The surface this binder covers on Mini-ribonuclease 3, from Eubacteriales, is mostly helical, with exposed hydrophobic side chains lying among glutamates. All structures and outcomes here come from computational prediction and have not been tested experimentally.

Target sequence: MHNQQTEIEYDLDALIRNRFALEQQDIRTYSPLTLAYVGDAIYELILRSIVVRQGNKQVNKLHRQASRFAKAQAQSEMVETLFPLLLEEEVQIYKRGRNAKSYTTAKNASVNDYRRATGFEALMGYLYLNGNTQRLVELVKTAVESYTPEEHTGMETRNRCEQRQIKEEV

Starting binder, 64 residues in three helices: MLSLDELLERLDRALRRYYRGDPEAFEPFRRYSREFRRRIKGMSPEERREAYRRLNKIAREAMQ

Predicted starting complex, target first:
């Protein structure tokens, strides 16, 4: 019975709400794009925390290392791996995010990757804002450890590689 | 090297443990998921969709 109080005190979202006197709201009423907006940031923070702790390197190398797991193609593959583990409410949040934007070129494989990535980010944001931080980190660990980045042999394998490079420059 | 059928059997066991609440099921699920993805990477799009259909059916049955 000790961990509910402790989780509130150490949960970043809870600390922010408490220190800024923000009300806890039913985040299931947030738009999936709002959830993905938060999820993009929190997922990136988790990745950067991992790569920094794995080795103290120059910041541009840390950014490149983390970006391999943050690009849309990687997130699309990761959610395929996670899907068998998702609870029904998590599936619904993911699908709302995946379906939040309409693309006129939906036959393009990179467009499908962006849709799935938005769903993945919506799920990450949902778990963070809902206080499910242990679940969030466990899913990220499973996604990252199950994913094999493409080889860096100097070959660019479609427009997705170019879009990844744009992401890396931010 | 495990066949696709053998990988799906290992994933089935991991998913059944997972849905029974065993936190140690994450590690074998991660390991065999990585091998599953490598195995299907060389397959046609139709074969990959079938492999995922089989895995997702296993997951749905494990939830019950």
């Amino acid at each position: 019975m000790h961990n509910q109080q402790t989780e509130i005190e150490y949960d970043l979202d809870a600390l922010i709400r408490n220190r800024f006197a923000l009300e806890q709201q039913d985040i299931r009423t947030y738009s999936p794009l709002t959830l993905a907006y938060v999820g993009d940031a929190i997922y990136e923070l988790i990745l950067r925390s991992i790569v920094v702790r794995q080795g103290n390197k120059q910041v541009n190398k840390l950014h490149r290392q983390a970006s391999r797991f943050a690009k849309a193609q990687a997130q699309s593959e990761m959610v395929e791996t996670l899907f068998p583990l998702l609870l029904e409410e998590e599936v619904q949040i993911y699908k709302r995010g995946r379906n939040a934007k309409s693309y006129t070129t939906a036959k393009n494989a990179s467009v499908n990757d962006y849709r799935r990535a938005t769903g993945f980010e919506a799920l990450m944001g949902y778990l963070y804002l809902n206080g499910n931080t242990q679940r969030l980190v466990e899913l990220v660990k499973t996604a990252v450890e199950s994913y094999t980045p493409e080889e860096h042999t100097g070959m660019e394998t479609r427009n997705r590689c170019e879009q990844r490079q744009i992401k890396e420059e931010v | 090297m495990l066949s696709l059928d053998e990988l799906l059997e290992r994933l089935d066991r991991a998913l059944r443990r997972y849905y029974r609440g065993d936190p140690e099921a994450f590690e074998p699920f991660r390991r065999y998921s990585r091998e599953f993805r490598r195995r299907i990477k060389g397959m046609s799009p139709e074969e990959r969709r079938e492999a995922y259909r089989r895995l997702n059916k296993i997951a749905r049955e494990a939830m019950q």

Every substitution is made in the current lead, initially this starting binder. Residues belong to the binder unless identified as the target's.

Problem. A variant changes phenylalanine 29 to isoleucine, arginine 30 to histidine, asparagine 56 to threonine and alanine 59 to threonine. For predicted binding, is it an upgrade or a downgrade?

Solution. A large downgrade, with no reliable pose. In the lead, Phe29 on helix 2 lies against target Thr81, Pro84, Leu85 and Thr142, while Arg30 forms salt bridges to target Glu138 and Glu145. On helix 3, Asn56 and Ala59 meet target Phe83 and Pro84. Packing and charge pairing may both suffer.

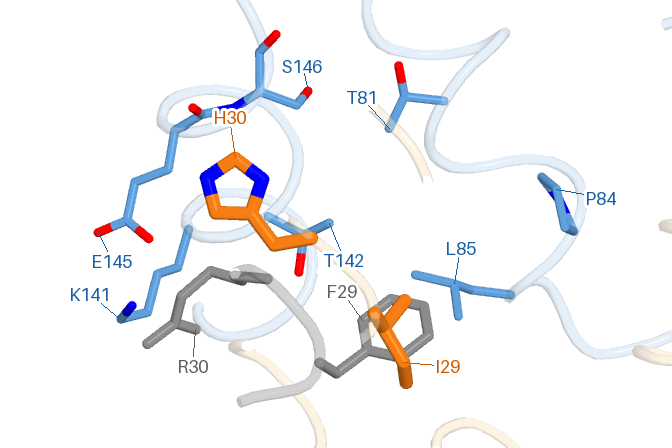
Arginine 30 to histidine and phenylalanine 29 to isoleucine near target Pro84, Leu85 and Glu145, with old side chains gray, new ones orange and target residues blue. Here and below, any dashes link polar atoms that lie close in one sampled model; the text goes by what most predictions agree on, which may be fewer bonds.

Problem. True or false: changing phenylalanine 29 to tyrosine, serine 33 to phenylalanine and lysine 41 to alanine weakens predicted binding.

Solution. False; it becomes stronger, and this variant takes the lead. Tyr29 still covers target Pro84 and Leu85, and adds a hydrogen bond to the target backbone at Thr81. Where serine hardly reached the surface, Phe33 rests on target Glu80 and Thr81. Neither residue at 41 makes lasting contact. Fuller packing plausibly helps, but the pose also shifts and Arg30 loses target Glu138, so credit cannot be separated.

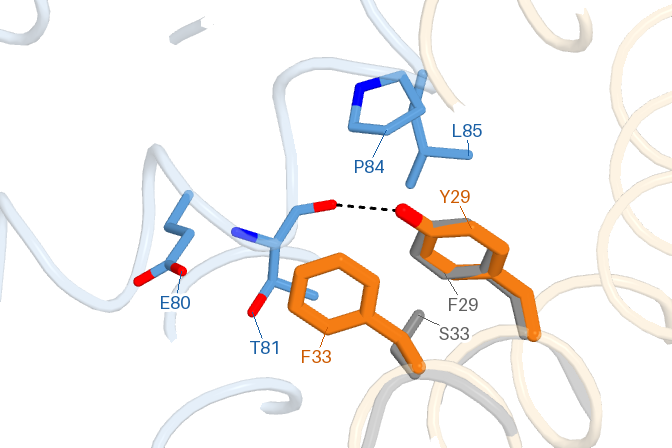
Phenylalanine 29 to tyrosine and serine 33 to phenylalanine, overlaid beside target Glu80, Thr81, Pro84 and Leu85.

Problem. Is predicted binding lost on changing phenylalanine 33 to tyrosine, alanine 41 to threonine, proline 45 to tyrosine and arginine 60 to lysine?

Solution. Yes, it declines sharply, and no dependable pose emerges. Positions 41 and 60 had no stable contacts. A hydroxyl at 33 might fit poorly, or replacing Pro45, which meets target Gln165, might disturb helix 3.

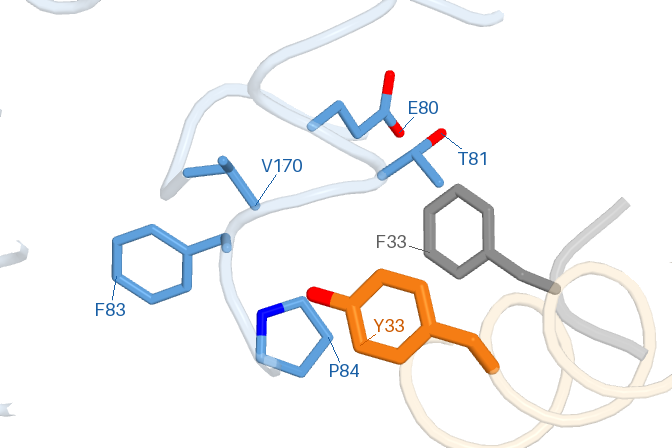
Phenylalanine 33 to tyrosine near target Glu80, Thr81 and Pro84.

Problem. Rank the current lead against a variant changing arginine 53 to asparagine, alanine 59 to lysine and arginine 60 to glutamate: which is predicted to bind more strongly?

Solution. The lead, by far. Lys59 keeps alanine's contact with target Pro84 and hydrogen bonds to the target backbone at Phe83 and Leu86, but the pose shifts and Asn56 leaves target Phe83. Position 53 still only grazes target Glu169, and 60 remains unengaged. Lysine may crowd the site, or losing two arginines may hurt near an acidic surface.

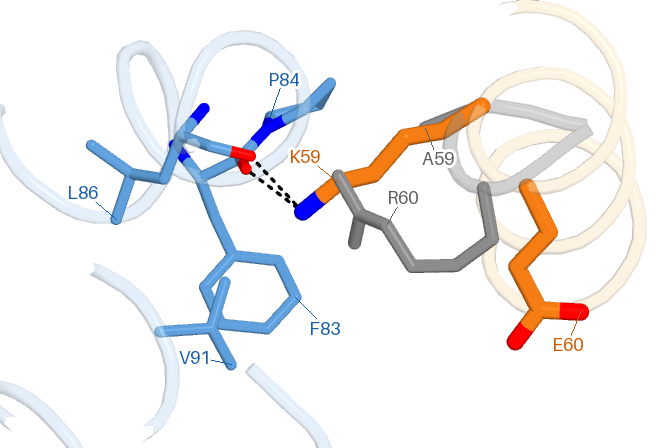
Alanine 59 to lysine and arginine 60 to glutamate, with target Phe83, Pro84 and Leu86.

Problem. Describe the change in predicted affinity from arginine 30 to asparagine, phenylalanine 33 to serine and arginine 34 to asparagine.

Solution. It falls steeply. Asn30 gains packing against target Ser146, but Ser33 gives up the ring's coverage of target Glu80 and Thr81, and Asn34 loses arginine's hydrogen bond to target Thr148. Arg37 also trades its salt bridge with target Glu77 for a hydrogen bond to target Thr81. Shorter side chains probably leave helix 2 poorly seated.

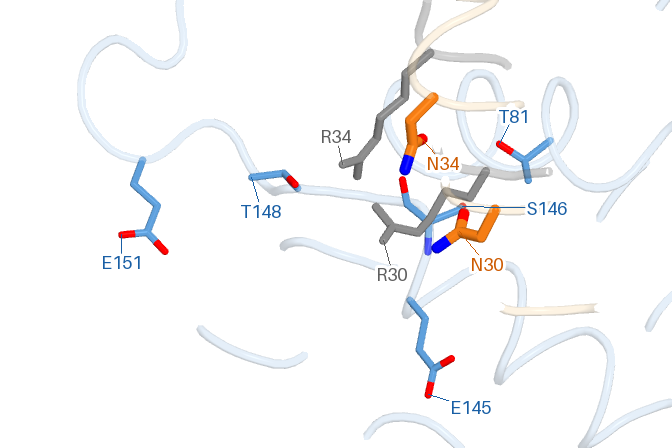
Arginine 30 to asparagine and arginine 34 to asparagine near target Glu145, Ser146 and Thr148.

Problem. True or false: changing arginine 37 to lysine and methionine 63 to glutamine strengthens predicted binding.

Solution. True, and both substitutions carry forward. Arg37 paired with target Glu77 and Glu80, whereas Lys37 pairs only with the latter. At the end of helix 3, Met63 lay against target Leu87 and Glu88, and Gln63 hydrogen bonds to the target backbone at Leu86. An amide suits exposed loop backbone, which may explain the gain, though neither substitution is tested alone.

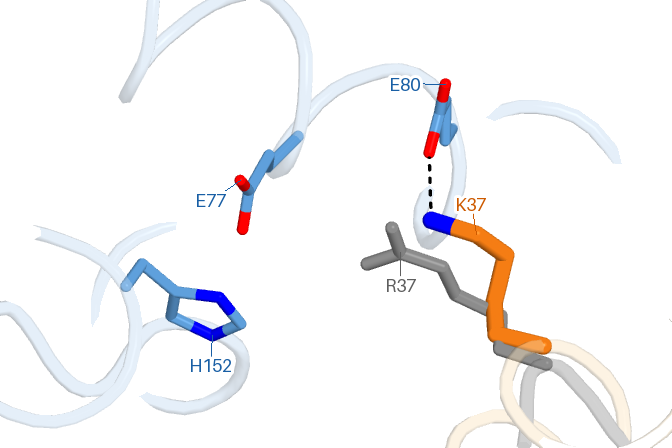
Arginine 37 to lysine beside target Glu77 and Glu80.

Problem. A variant changes tyrosine 19 to phenylalanine, phenylalanine 26 to valine, tyrosine 52 to tryptophan and lysine 57 to arginine. Is it a predicted upgrade or downgrade?

Solution. An upgrade, and the new lead. On helix 1, Phe19 forgoes tyrosine's backbone hydrogen bonds and lies across target Leu85, Leu86 and Leu87. Trp52 retains target Ile166, Glu169 and Val170 and also reaches target Glu80. Val26 surrenders most of the old ring's packing, while Arg30 gains contacts with target Thr142, Glu145 and Ser146. Position 57 stays clear of the target. Better nonpolar coverage is one plausible cause.

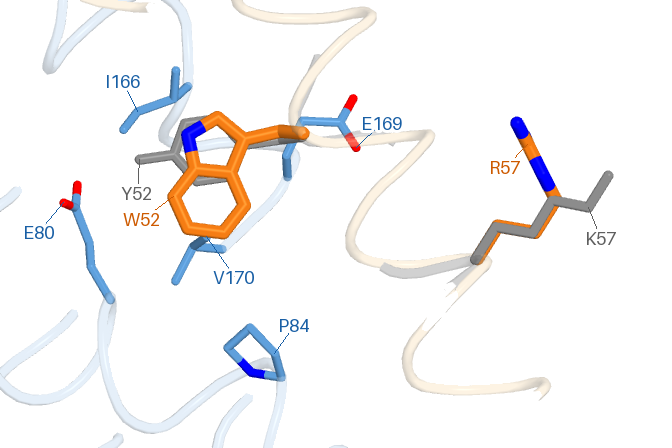
Tyrosine 52 to tryptophan and lysine 57 to arginine, with target Glu80, Ile166, Glu169 and Val170.

Problem. True or false: changing leucine 15 to aspartate and arginine 49 to alanine makes a weaker predicted binder.

Solution. True, much weaker, with no trustworthy pose. Leu15 sat against target Pro84, whereas Arg49 only brushed target Gln165 and Glu169. The likelier cause is aspartate, since burying a charge against a nonpolar ring is costly.

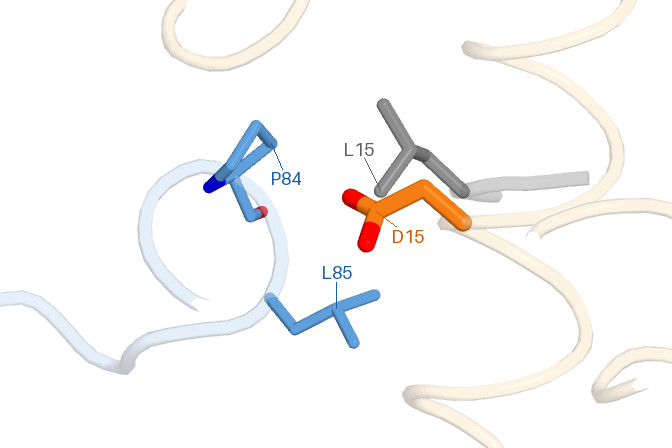
Leucine 15 to aspartate, overlaid near target Pro84 and Leu85.

Problem. Is predicted binding lost with valine 26 to alanine, tyrosine 29 to threonine, phenylalanine 33 to glutamate and arginine 53 to tyrosine?

Solution. Yes, it drops heavily, leaving the pose uncertain. Val26 had little contact, but the rings at 29 and 33 covered much of the target's surface from Glu80 to Leu85. Glu33 would face like charge at target Glu80, and Tyr53 cannot keep arginine's salt bridge to target Glu169. Any of these could contribute.

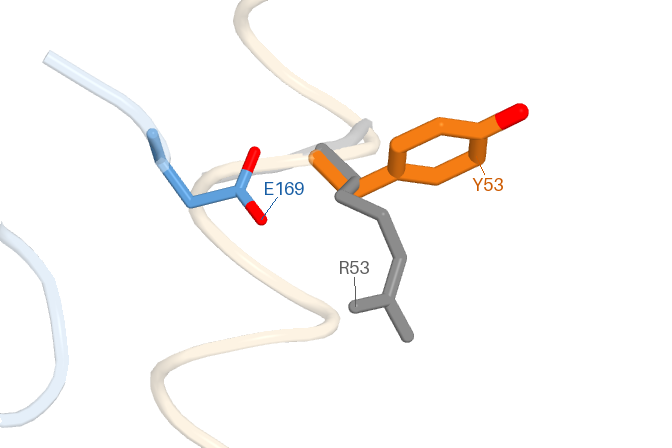
Arginine 53 to tyrosine, overlaid beside target Glu169.

Problem. Which is predicted to bind more strongly, the current lead or a variant changing tyrosine 18 to phenylalanine, alanine 41 to glycine, arginine 49 to glycine and glutamine 63 to aspartate?

Solution. The lead, by a wide margin. The variant docks differently. Phe18 lacks tyrosine's hydrogen bond to target Arg135 and moves from target Leu85 to Phe83 and Pro84. Asp63 leaves the target's loop, pairing with its Arg116 but lying near its like-charged Glu80. The glycines replace marginal contacts, yet may loosen the helices.

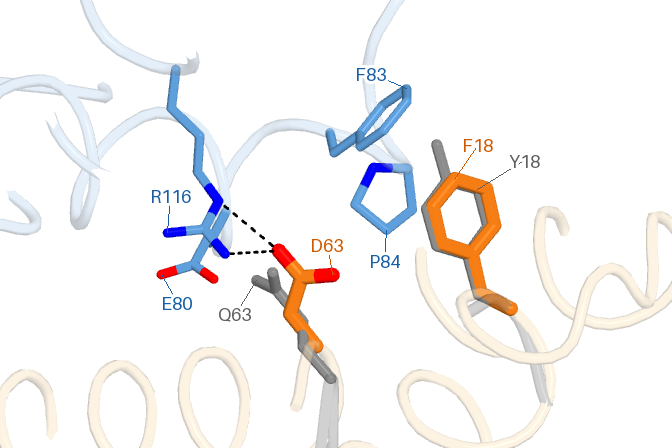
Glutamine 63 to aspartate and tyrosine 18 to phenylalanine, overlaid with target Glu80, Phe83, Pro84 and Arg116.

Problem. Describe the predicted affinity after changing phenylalanine 19 to asparagine, phenylalanine 33 to histidine, lysine 37 to tyrosine and arginine 48 to lysine.

Solution. It plunges, and no convincing pose is found. Two phenyl rings become more polar groups, and Tyr37 cannot form the salt bridge to target Glu80. Lys48 preserves charge but may miss arginine's contacts with target Glu162 and Gln165. The loss could come from several sites.

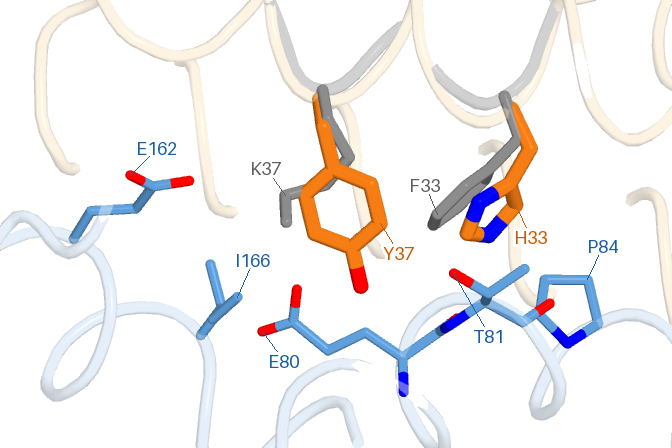
Lysine 37 to tyrosine and phenylalanine 33 to histidine, overlaid near target Glu80, Thr81 and Pro84.

Problem. True or false: phenylalanine 33 to methionine with arginine 49 to serine strengthens predicted binding.

Solution. False; it is essentially unchanged, and the lead stays. Met33 holds target Thr81 but releases target Glu80, and Lys37 gains contacts with both. Arg30 loses hydrogen bonds to target Glu145 and Ser146, while Ser49, like arginine, only skims the surface. Position 33 apparently need not be aromatic, nor 49 charged.

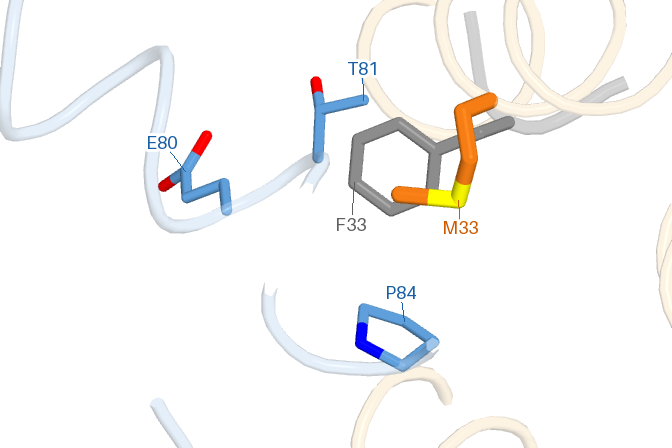
Phenylalanine 33 to methionine beside target Glu80, Thr81 and Pro84.

Problem. A variant changes phenylalanine 19 to leucine, phenylalanine 33 to tyrosine, lysine 37 to glutamate and arginine 53 to lysine. Is predicted binding upgraded or downgraded?

Solution. Greatly downgraded, in a different pose. Glu37 pairs with target Lys95 instead of Glu80, and Tyr33 moves to target Phe83 and Val91. Leu19 keeps only Leu85 of the target's three leucines, and Lys53 loses target Glu169. Charge reversal at 37 may drive the move, though both variants containing Tyr33 also fare badly.

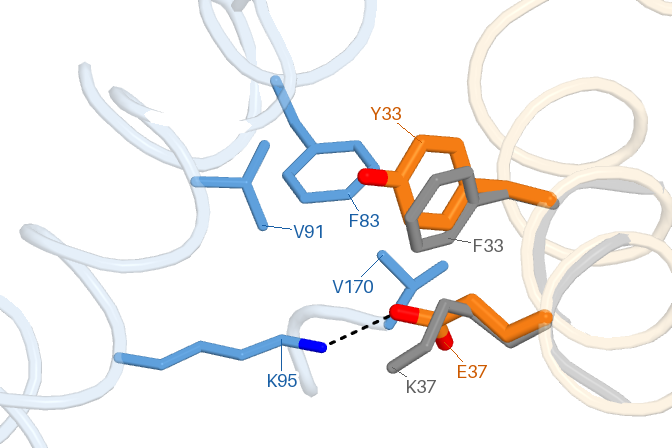
Phenylalanine 33 to tyrosine and lysine 37 to glutamate, overlaid with target Phe83, Val91 and Lys95.

Problem. True or false: changing tyrosine 18 to phenylalanine, tyrosine 29 to glutamate, proline 45 to valine and arginine 49 to glutamate weakens predicted binding.

Solution. True, severely. The binder relocates, with Phe18 on target Thr157, Glu29 on target Tyr114, Glu49 reaching target Asn99 and Arg115, and Val45 unengaged. Glutamate is probably a poor replacement for the ring that covered target Pro84 and Leu85.

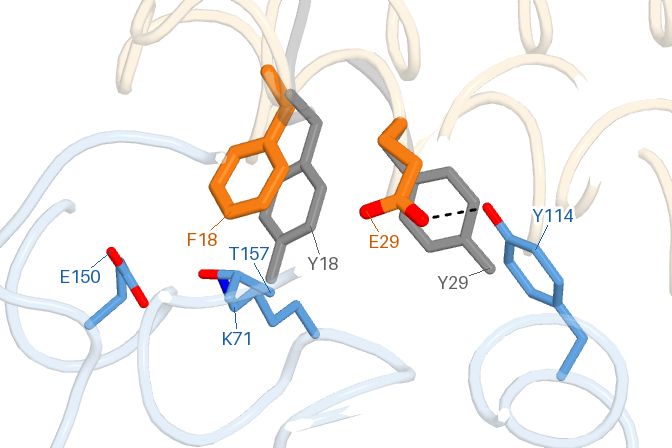
Tyrosine 29 to glutamate and tyrosine 18 to phenylalanine, overlaid with target Tyr114 and Thr157.

Problem. Is predicted binding lost with tyrosine 18 to glutamate, arginine 48 to glutamine, arginine 53 to glutamate and glutamine 63 to isoleucine?

Solution. Yes, it declines greatly, without a credible pose. Glu18 removes a ring from target Leu85, and the side chain of Ile63 cannot hydrogen bond to the loop. Helix 3 also loses positive charges facing target Glu162 and Glu169, and Glu53 probably repels the latter.

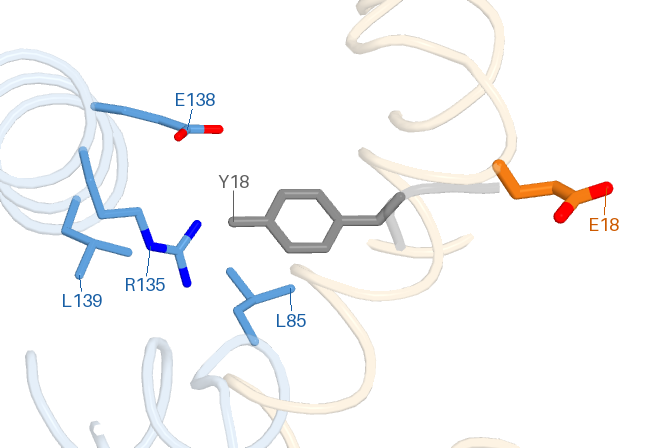
Tyrosine 18 to glutamate, overlaid near target Leu85, Arg135 and Glu138.

Problem. Rank the predicted binding of the current lead and a variant changing leucine 15 to isoleucine, phenylalanine 19 to glutamine, phenylalanine 33 to leucine and glutamine 63 to histidine.

Solution. The lead binds more strongly in the prediction. Ile15 only grazes target Pro84, Gln19 exchanges packing on three leucines for a hydrogen bond to the target backbone at Leu85, and Leu33 retains just target Thr81. His63 preserves the bond to target Leu86. Tyr18 gains target Glu138, but Arg30 loses several contacts. Thinner hydrophobic packing may explain the decline.

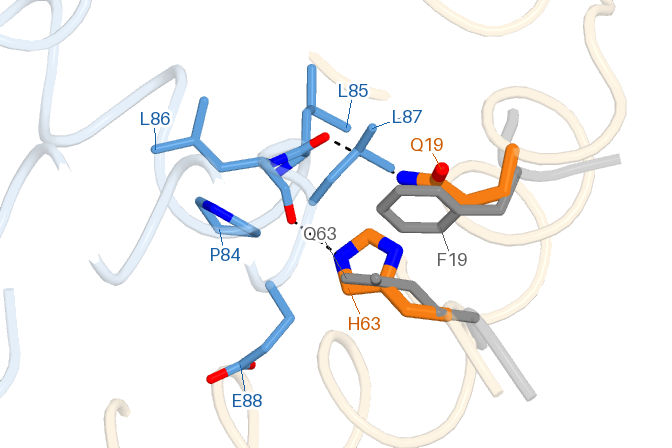
Glutamine 63 to histidine and phenylalanine 19 to glutamine beside target Leu85, Leu86 and Leu87.

The best design overall is the lead that introduced Trp52. It has a confidently modelled interface and is predicted to bind far better than the starting binder.

Final sequence: MLSLDELLERLDRALRRYFRGDPEAVEPYRRYFREFKRRIAGMSPEERREAWRRLNRIAREAQQ

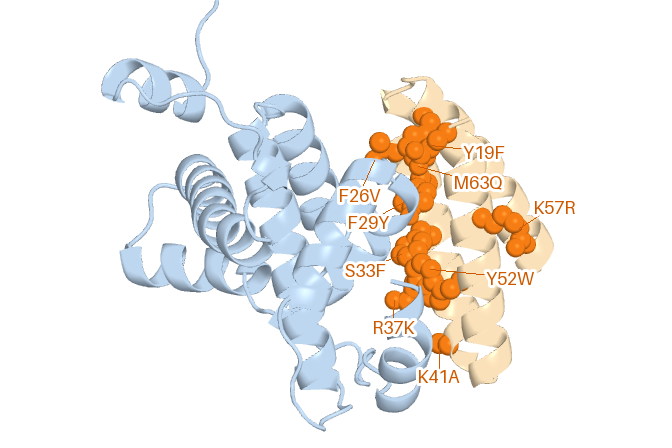
The final complex, with the target pale blue, the binder pale orange and side chains that differ from the start as orange spheres.

The predictions favor nonpolar coverage of the target from Pro84 to Leu87, supplied by Leu15, Tyr18, Phe19, Tyr29, Leu55 and a small Ala59. Beside it, they favor phenylalanine or methionine at 33 over target Thr81, and a broad ring at 52 over target Ile166 and Val170. Hydrogen bonds edge this patch, from Tyr18 to target Arg135 and from Tyr29 and Gln63 to the target backbone. Positive side chains at 30, 37, 48 and 53 face target Glu145, Glu80, Glu162 and Glu169, respectively.

Because the substitutions came in groups, these preferences are inferences. The predictions argue against acids on the hydrophobic patch or opposite target glutamates, against small or polar replacements for the contacting rings, and against accepting a new hydrogen bond or salt bridge at the cost of the fit around target Pro84 and Leu85.